A binder for this site had to cover exposed nonpolar side chains while accommodating the lysines, glutamates and arginine around them. Burying hydrophobic surface is generally favorable, but burying a charge without a partner is costly. The target was a von Willebrand factor A domain-containing protein 5A-like sequence from Saccostrea, possibly a single domain of that protein, and the binder was an 87-residue helical minibinder. None of the binders was made or assayed, so all structures and binding effects here are computed predictions.

Target sequence: SFSEESSSDEFDEELHEECCFETPIIPKPSGLKEEKRDQPMKMLKLIENQKFDGSWELTETISKILGKSQNEIKTSATIQDVNVWTTALAIAFLRKYFINQRDEWEMIEEKALKWLKTRNVEGKDVVQEATTFLST

Starting binder: DEEEADEIIKIFGFIAYKNLDNKPFIYRLMKRYRKFMKEEGGGEEAEKIQRLLENFDKVVELAKKRREEDEKEEKEKEKKKKKKKKR

This is the structural model for those sequences.
């Protein structure tokens, strides 16, 4: 009927699909190859360094795992609590580099998000900021 | 080399200690890392992880025992306003 076509179909749907499928932005097929896979040791050490309460402290070990200096991490904190920021960075790191092993760190993330809540921090917002920071 | 293999045991001990409620998580991490070490030429490390896997229940029991000891220690600290033993 005419009403189904009046808003979505005419507007863009076919355009949208063509743009998504052939954009030159993804000329590099990121297949299942692990050419730049992160070392499982980084995930293991990150998991080991989680404190009992679910948080991470900023240490030399953590900064090496994250690939950022302690100064970079401290100065990038938009939140005054460095441990909150470091915890968010650890979650973002796991999500970014070990998404294919999510079953192995999902409970680690759960503990950290719970801890962030005890600090009156919604993890959704701070982890999103941390993800952006790790991409730079 | 032997010190690096001992570090692996220590790392998995801490992971077990902190994650006692999720044995499958600990077990899977050990298996994954053993495979990784075999592939990277870390045969000694892989062998130590294999022994941890073969003794998995004992590893978990030791982590439990250590956690109980730490909880007892913490409880004593809270009471340690120096209760009068004479009373």
């Amino acid at each position: 009927s005419f009403s189904e076509e009046s808003s979505s179909d005419e507007f863009d749907e076919e355009l949208h699909e063509e743009c998504c499928f052939e954009t030159p932005i993804i000329p590099k097929p990121s297949g299942l190859k692990e050419e730049k896979r992160d070392q499982p040791m980084k995930m293991l050490k990150l998991i080991e360094n989680q404190k009992f309460d679910g948080s991470w402290e900023l240490t030399e070990t953590i900064s090496k795992i994250l690939g950022k200096s302690q100064n970079e991490i401290k100065t990038s904190a938009t939140i005054q609590d460095v441990n909150v920021w470091t915890t968010a960075l650890a979650i973002a790191f796991l999500r970014k580099y070990f998404i294919n092993q999510r079953d192995e760190w999902e409970m680690i993330e759960e503990k950290a998000l719970k801890w962030l809540k005890t600090r009156n921090v919604e993890g959704k917002d701070v982890v999103q900021e941390a993800t952006t920071f790790l991409s730079t | 080399d032997e010190e690096e293999a001992d570090e692996i045991i220590k790392i998995f001990g801490f992971i077990a200690y902190k994650n006692l409620d999720n044995k499958p998580f600990i077990y899977r991490l050990m298996k994954r890392y053993r495979k990784f070490m075999k592939e990277e030429g870390g045969g000694e490390e892989a062998e130590k992880i294999q022994r941890l896997l073969e003794n998995f229940d004992k590893v978990v029991e030791l982590a439990k025992k250590r956690r109980e000891e730490d909880e007892k220690e913490e409880k004593e600290k809270e009471k340690k306003k120096k209760k009068k033993k004479k009373r």

At the start, the binder's first helix lay along target M41, L44, I47 and E48, with binder K18 hydrogen bonding to the backbone of target E48 and Q50. The second helix covered target P40, L44, I47, E104, M107 and I108, and the fourth reached target F52. Each mutant carried one or more swaps in the binder and was compared with the working design, the best one up to that point.

## Mutant 1: F36T

The binder was altered by F36T, replacing a second-helix ring that rested on target P40. Its predicted grip on the target stayed about as it was. The pose shifted, and threonine still packed against the proline, suggesting that a small side chain could serve this contact. The starting binder remained the working design.

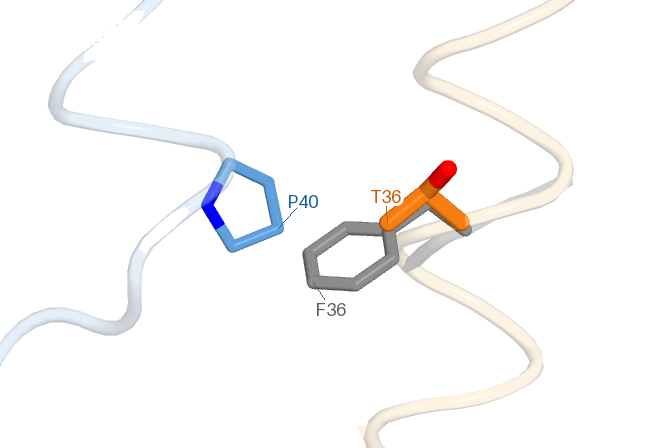
F36T near target P40, with the old side chain in gray, the new one in orange and target residues in blue. These views use one predicted model apiece and draw its polar contacts as dashes; the text follows the consensus of the predictions, so the two can differ.

## Mutant 2: R28H

Binder R28, in the second helix, only grazed target D103. R28H left predicted binding essentially unchanged and was not kept. Histidine made no stable contact, and the arginine had probably gained little from the nearby acid.

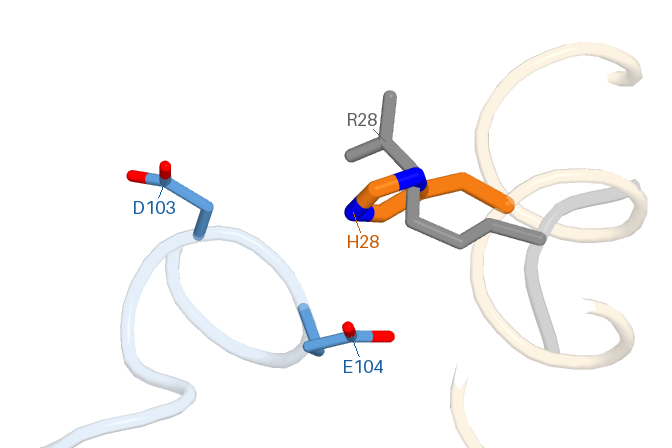
R28H with target D103 and E104.

## Mutant 3: G42E

G42E put an acidic side chain on a binder loop residue that had no lasting contact with the target. The mutant was predicted to match the working design, which stayed in place. Although the pose moved, glutamate found no steady partner either, which likely explained the lack of effect.

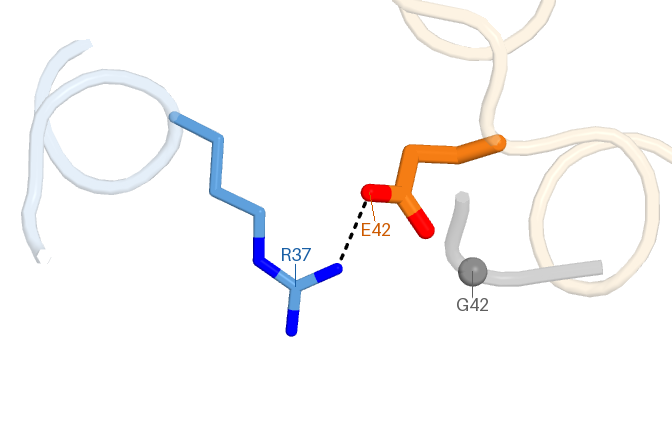
G42E with target R37.

## Mutant 4: I11V

I11V removed a carbon from a first-helix side chain that packed against target L44 and E48. The binding prediction came back about level, and the swap was dropped. Valine reached the same residues in a shifted pose, so either branched nonpolar side chain seemed adequate.

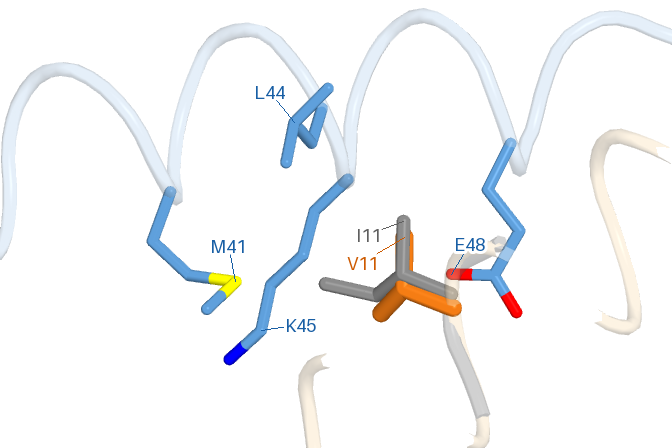
I11V among target M41, L44, K45 and E48.

## Mutant 5: F25S

F25S took away a second-helix ring that lay against target I47, M107 and I108. The binder's modelled hold on the target was much the same, and the working design kept F25. Serine touched only target M107. As the pose shifted, binder L29 lost target I47 while binder F36 gained target R37. That gain may have offset some of the loss, but the contacts did not really explain why so much packing was dispensable.

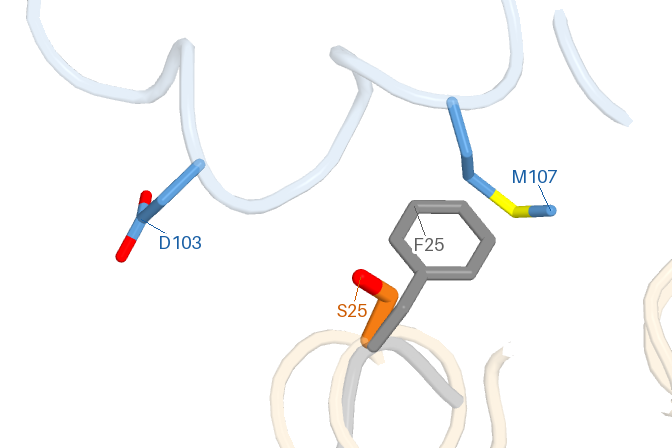
F25S with target D103 and M107.

## Mutant 6: F12Y/K18R/F25W

This mutant enlarged three binder side chains. F12 had packed on target L44, and F25 on target I47, M107 and I108. K18 had lain against target F52 while hydrogen bonding to the backbone of target E48 and Q50. Together the swaps weakened predicted binding and were discarded.

The mutant had no reliable pose from which to read contacts. A buried tyrosine hydroxyl, an arginine unable to reproduce the lysine's geometry, or a crowded tryptophan could each have been responsible.

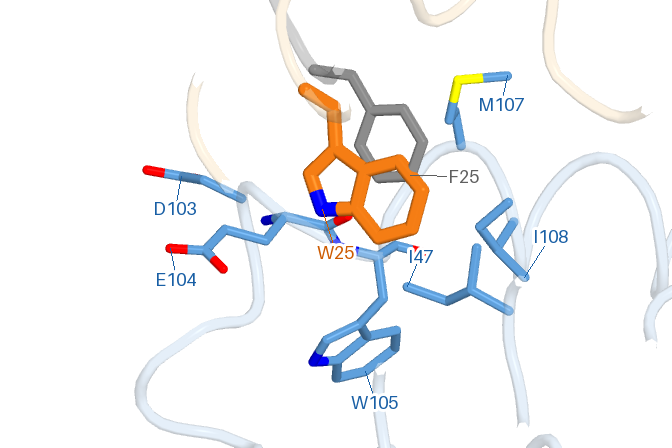
F25W with target I47, D103, E104, W105, M107 and I108.

## Mutant 7: R67N

R67N shortened a fourth-helix arginine that lay against target F52. The mutant was expected to bind about as well as the working design and did not replace it. The pose changed and asparagine made no steady contact, implying that the arginine's packing on the ring contributed little in this design.

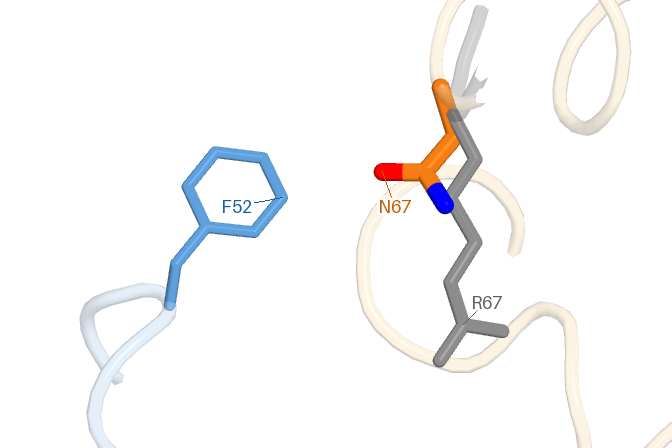
R67N with target F52.

## Mutant 8: N19P/F25Y/F36Y

Binder N19, in the loop after the first helix, hydrogen bonded to target K111. Binder F25 covered target I47, M107 and I108, and binder F36 sat on target P40. For N19P/F25Y/F36Y, the prediction was weaker binding than the working design, so none of the swaps went forward.

No trustworthy placement emerged. Proline cannot make asparagine's side-chain hydrogen bond and restricts the backbone, while the added hydroxyls may have lacked room or partners. Positions 25 and 36 had each tolerated shrinking, but that did not establish which swap did the damage.

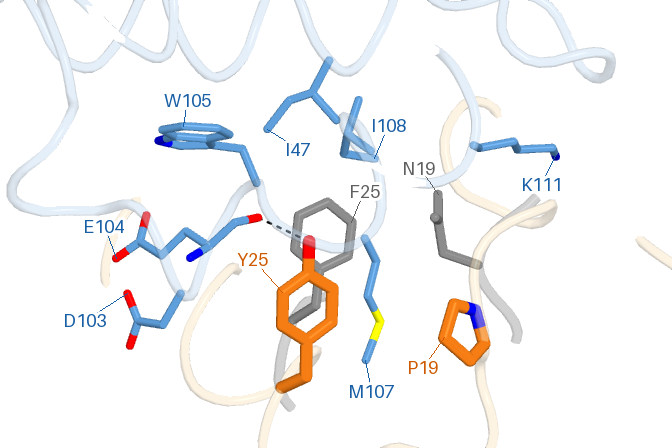
F25Y and N19P with target I47, E104, M107, I108 and K111.

## Mutant 9: E39D

The binder was altered by E39D, at a second-helix position with no persistent target contact. Its predicted grip was about the same, and E39 stayed. Aspartate kept the charge and also had no partner, so the target presumably saw little difference.

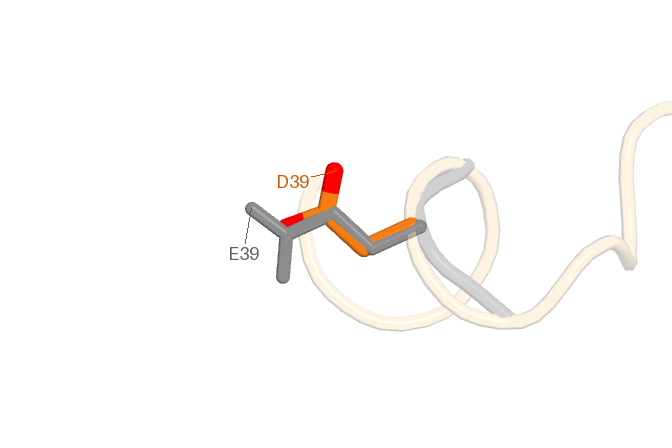
E39D, with no target residue close enough to be drawn.

## Mutant 10: Y17W/N22F/R67S

Binder Y17, in the first helix, just brushed target F52, and binder N22, in the loop, just brushed target M107. Binder R67 packed against target F52. Y17W/N22F/R67S reduced predicted binding and was set aside.

The pose was too uncertain to assign contacts. Since R67N had been tolerated, the added bulk at position 17 or 22 was the more plausible cause, although neither was tried alone.

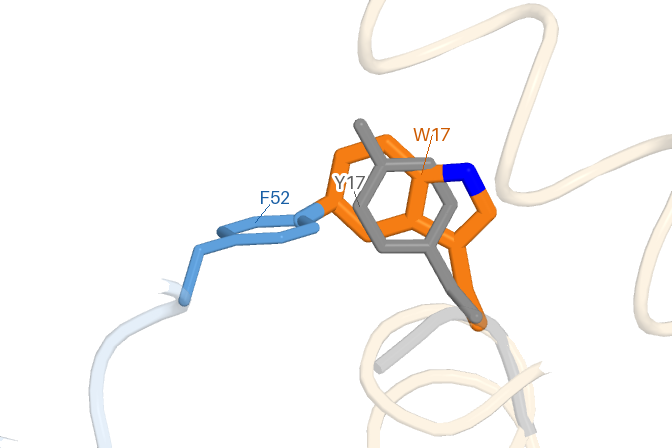
Y17W with target F52.

## Mutant 11: E4L/Y17A/D70H

E4L/Y17A/D70H replaced two binder acids with no steady target contact, E4 in the first helix and D70 in the fourth, along with the tyrosine that skimmed target F52. The mutant was predicted to outperform the working design by a wide margin and took its place, carrying all three swaps forward.

In the shifted pose, binder L4 packed on target M41, and binder I8 gained target L44. Binder A17 still only skimmed target F52, and binder H70 had no stable contact. Leucine suits a methionine neighbor better than a carboxylate does, and the smaller residue at position 17 may have let the helix settle differently. The credit could not be divided among the swaps.

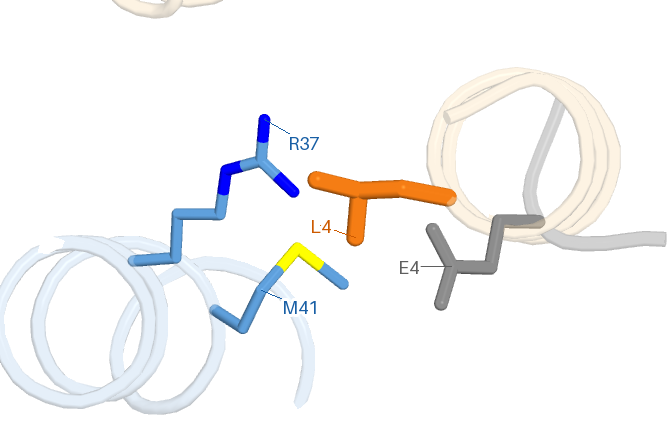
E4L with target R37 and M41.

## Mutant 12: I8T/I15Y/N22S

In the new working design, binder I8 packed on target M41 and L44, binder I15 on target L44, I47 and E48, and binder N22 on target M107. With I8T/I15Y/N22S, the binding prediction fell far below that of the working design, and the mutant was abandoned.

No dependable pose was obtained. Threonine brought a hydroxyl to a nonpolar patch, tyrosine may have been too large for a central position, and serine shortened the reach toward target M107. Any combination of these might have disrupted the interface.

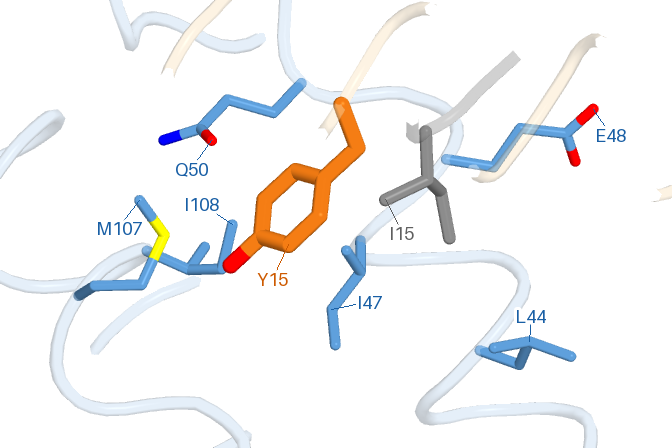
I15Y with target L44, I47, E48, Q50, M107 and I108.

## Mutant 13: M37F

M37F changed a second-helix methionine that had no sustained contact with the target. The binder's predicted grip tightened, and this mutant became the working design.

The new ring packed against target M41, a plausible source of the gain because aromatic rings pair well with methionine. Meanwhile binder L4 lost target M41, binder I8 lost target L44, and binder N19 lost its packing on target M107. The well-placed ring apparently outweighed those losses.

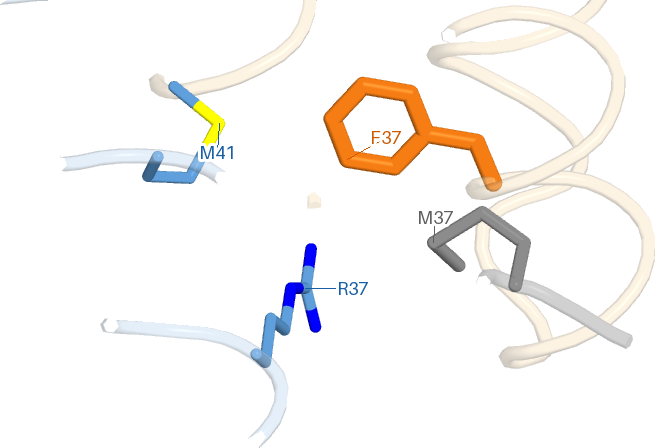
M37F with target R37 and M41.

## Mutant 14: R28K

By this stage binder R28 had no steady target contact. R28K left computed binding roughly where it was and was not adopted. Lysine lightly touched target D103 and E104. With a shift in pose, binder L4 regained target M41, binder N19 regained target M107, and binder F25 reached target E104. These contacts brought no clear benefit, and as with histidine earlier, position 28 seemed too peripheral to matter.

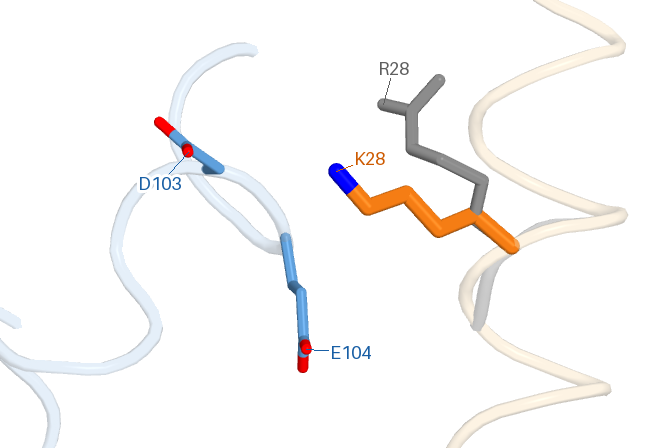
R28K with target D103 and E104.

## Mutant 15: H70Y

Binder H70 had come to rest against target F52 in the working design. With H70Y, the mutant was predicted to be an even match for that design, so histidine stayed. Tyrosine packed on the same residue in a shifted pose, suggesting that either ring could do the job.

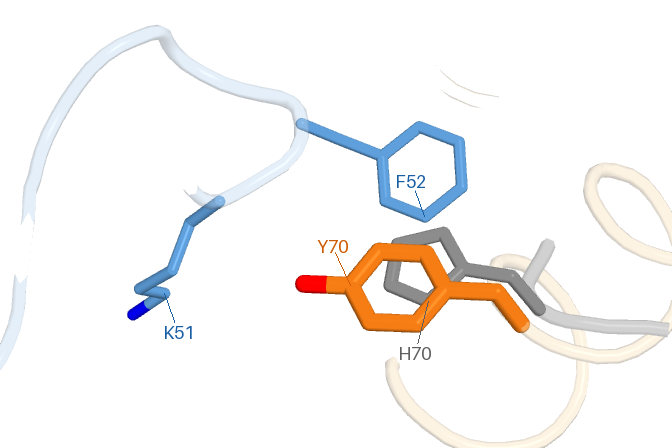
H70Y with target K51 and F52.

## Mutant 16: E7D

E7D shortened a first-helix glutamate that formed a salt bridge with target K45. The binding prediction was essentially unchanged, and E7 was retained. The pose moved and aspartate had no steady contact. The lost bridge may have been worth little, as is common for ion pairs that compete with water.

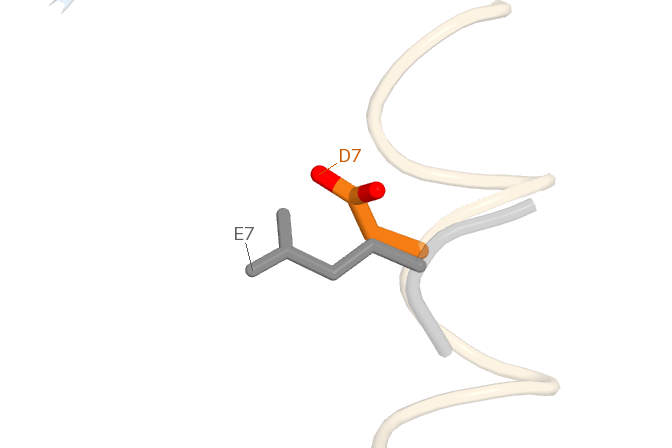
E7D, with no target residue near enough to appear.

## Mutant 17: F14N

The binder was altered by F14N, replacing a first-helix ring that packed against target E48. Its predicted hold on the target strengthened, and the swap was kept. Asparagine still packed against the glutamate and also hydrogen bonded to it. An amide can donate to a carboxylate, whereas a phenyl ring offers it little, which likely accounted for the gain.

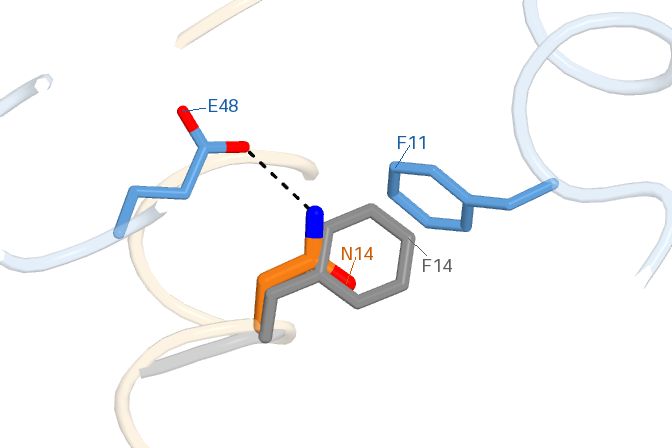
F14N with target F11 and E48.

## The final design

The best design overall carried E4L/F14N/Y17A/M37F/D70H. It was predicted to bind far better than the starting binder, and its interface was modelled with confidence.

Final binder: DEELADEIIKIFGNIAAKNLDNKPFIYRLMKRYRKFFKEEGGGEEAEKIQRLLENFDKVVELAKKRREEHEKEEKEKEKKKKKKKKR

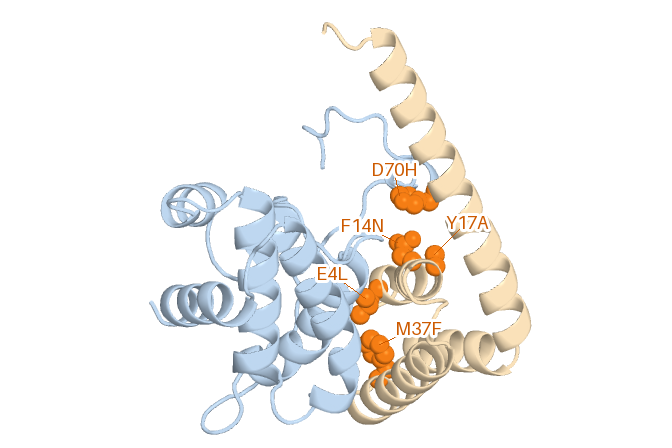
The final complex, with the target in pale blue, the binder in pale orange and side chains that differ from the start as orange spheres.

## What the target wanted

The predictions favored nonpolar cover for the helical face running from target P40 to I47. In the final model, binder L4 and F37 met target M41, while binder I11, F12, I15, L29 and Y33 surrounded target L44. The aromatic at position 37 was an isolated gain. Valine sufficed at position 11, and positions 25 and 36 tolerated much smaller side chains in the starting design.

Around that patch, the predictions favored hydrogen-bonding partners, most clearly binder N14 at target E48. Binder K18 bonded to the backbone of target E48 and Q50, and binder N19 to target K111, though neither was changed alone. Salt bridges joined binder E7, R32 and E40 to target K45, E104 and R37 respectively, and the first proved dispensable. Target F52 was flanked by binder A17, K18, R67 and H70, with either histidine or tyrosine acceptable at position 70.

The predictions argued against combinations that enlarged binder positions 12, 15, 17, 18, 22 or 25, added hydroxyls to the nonpolar core, or put proline at position 19. Those cautions all came from mutants with several swaps, so they could not be pinned to individual residues.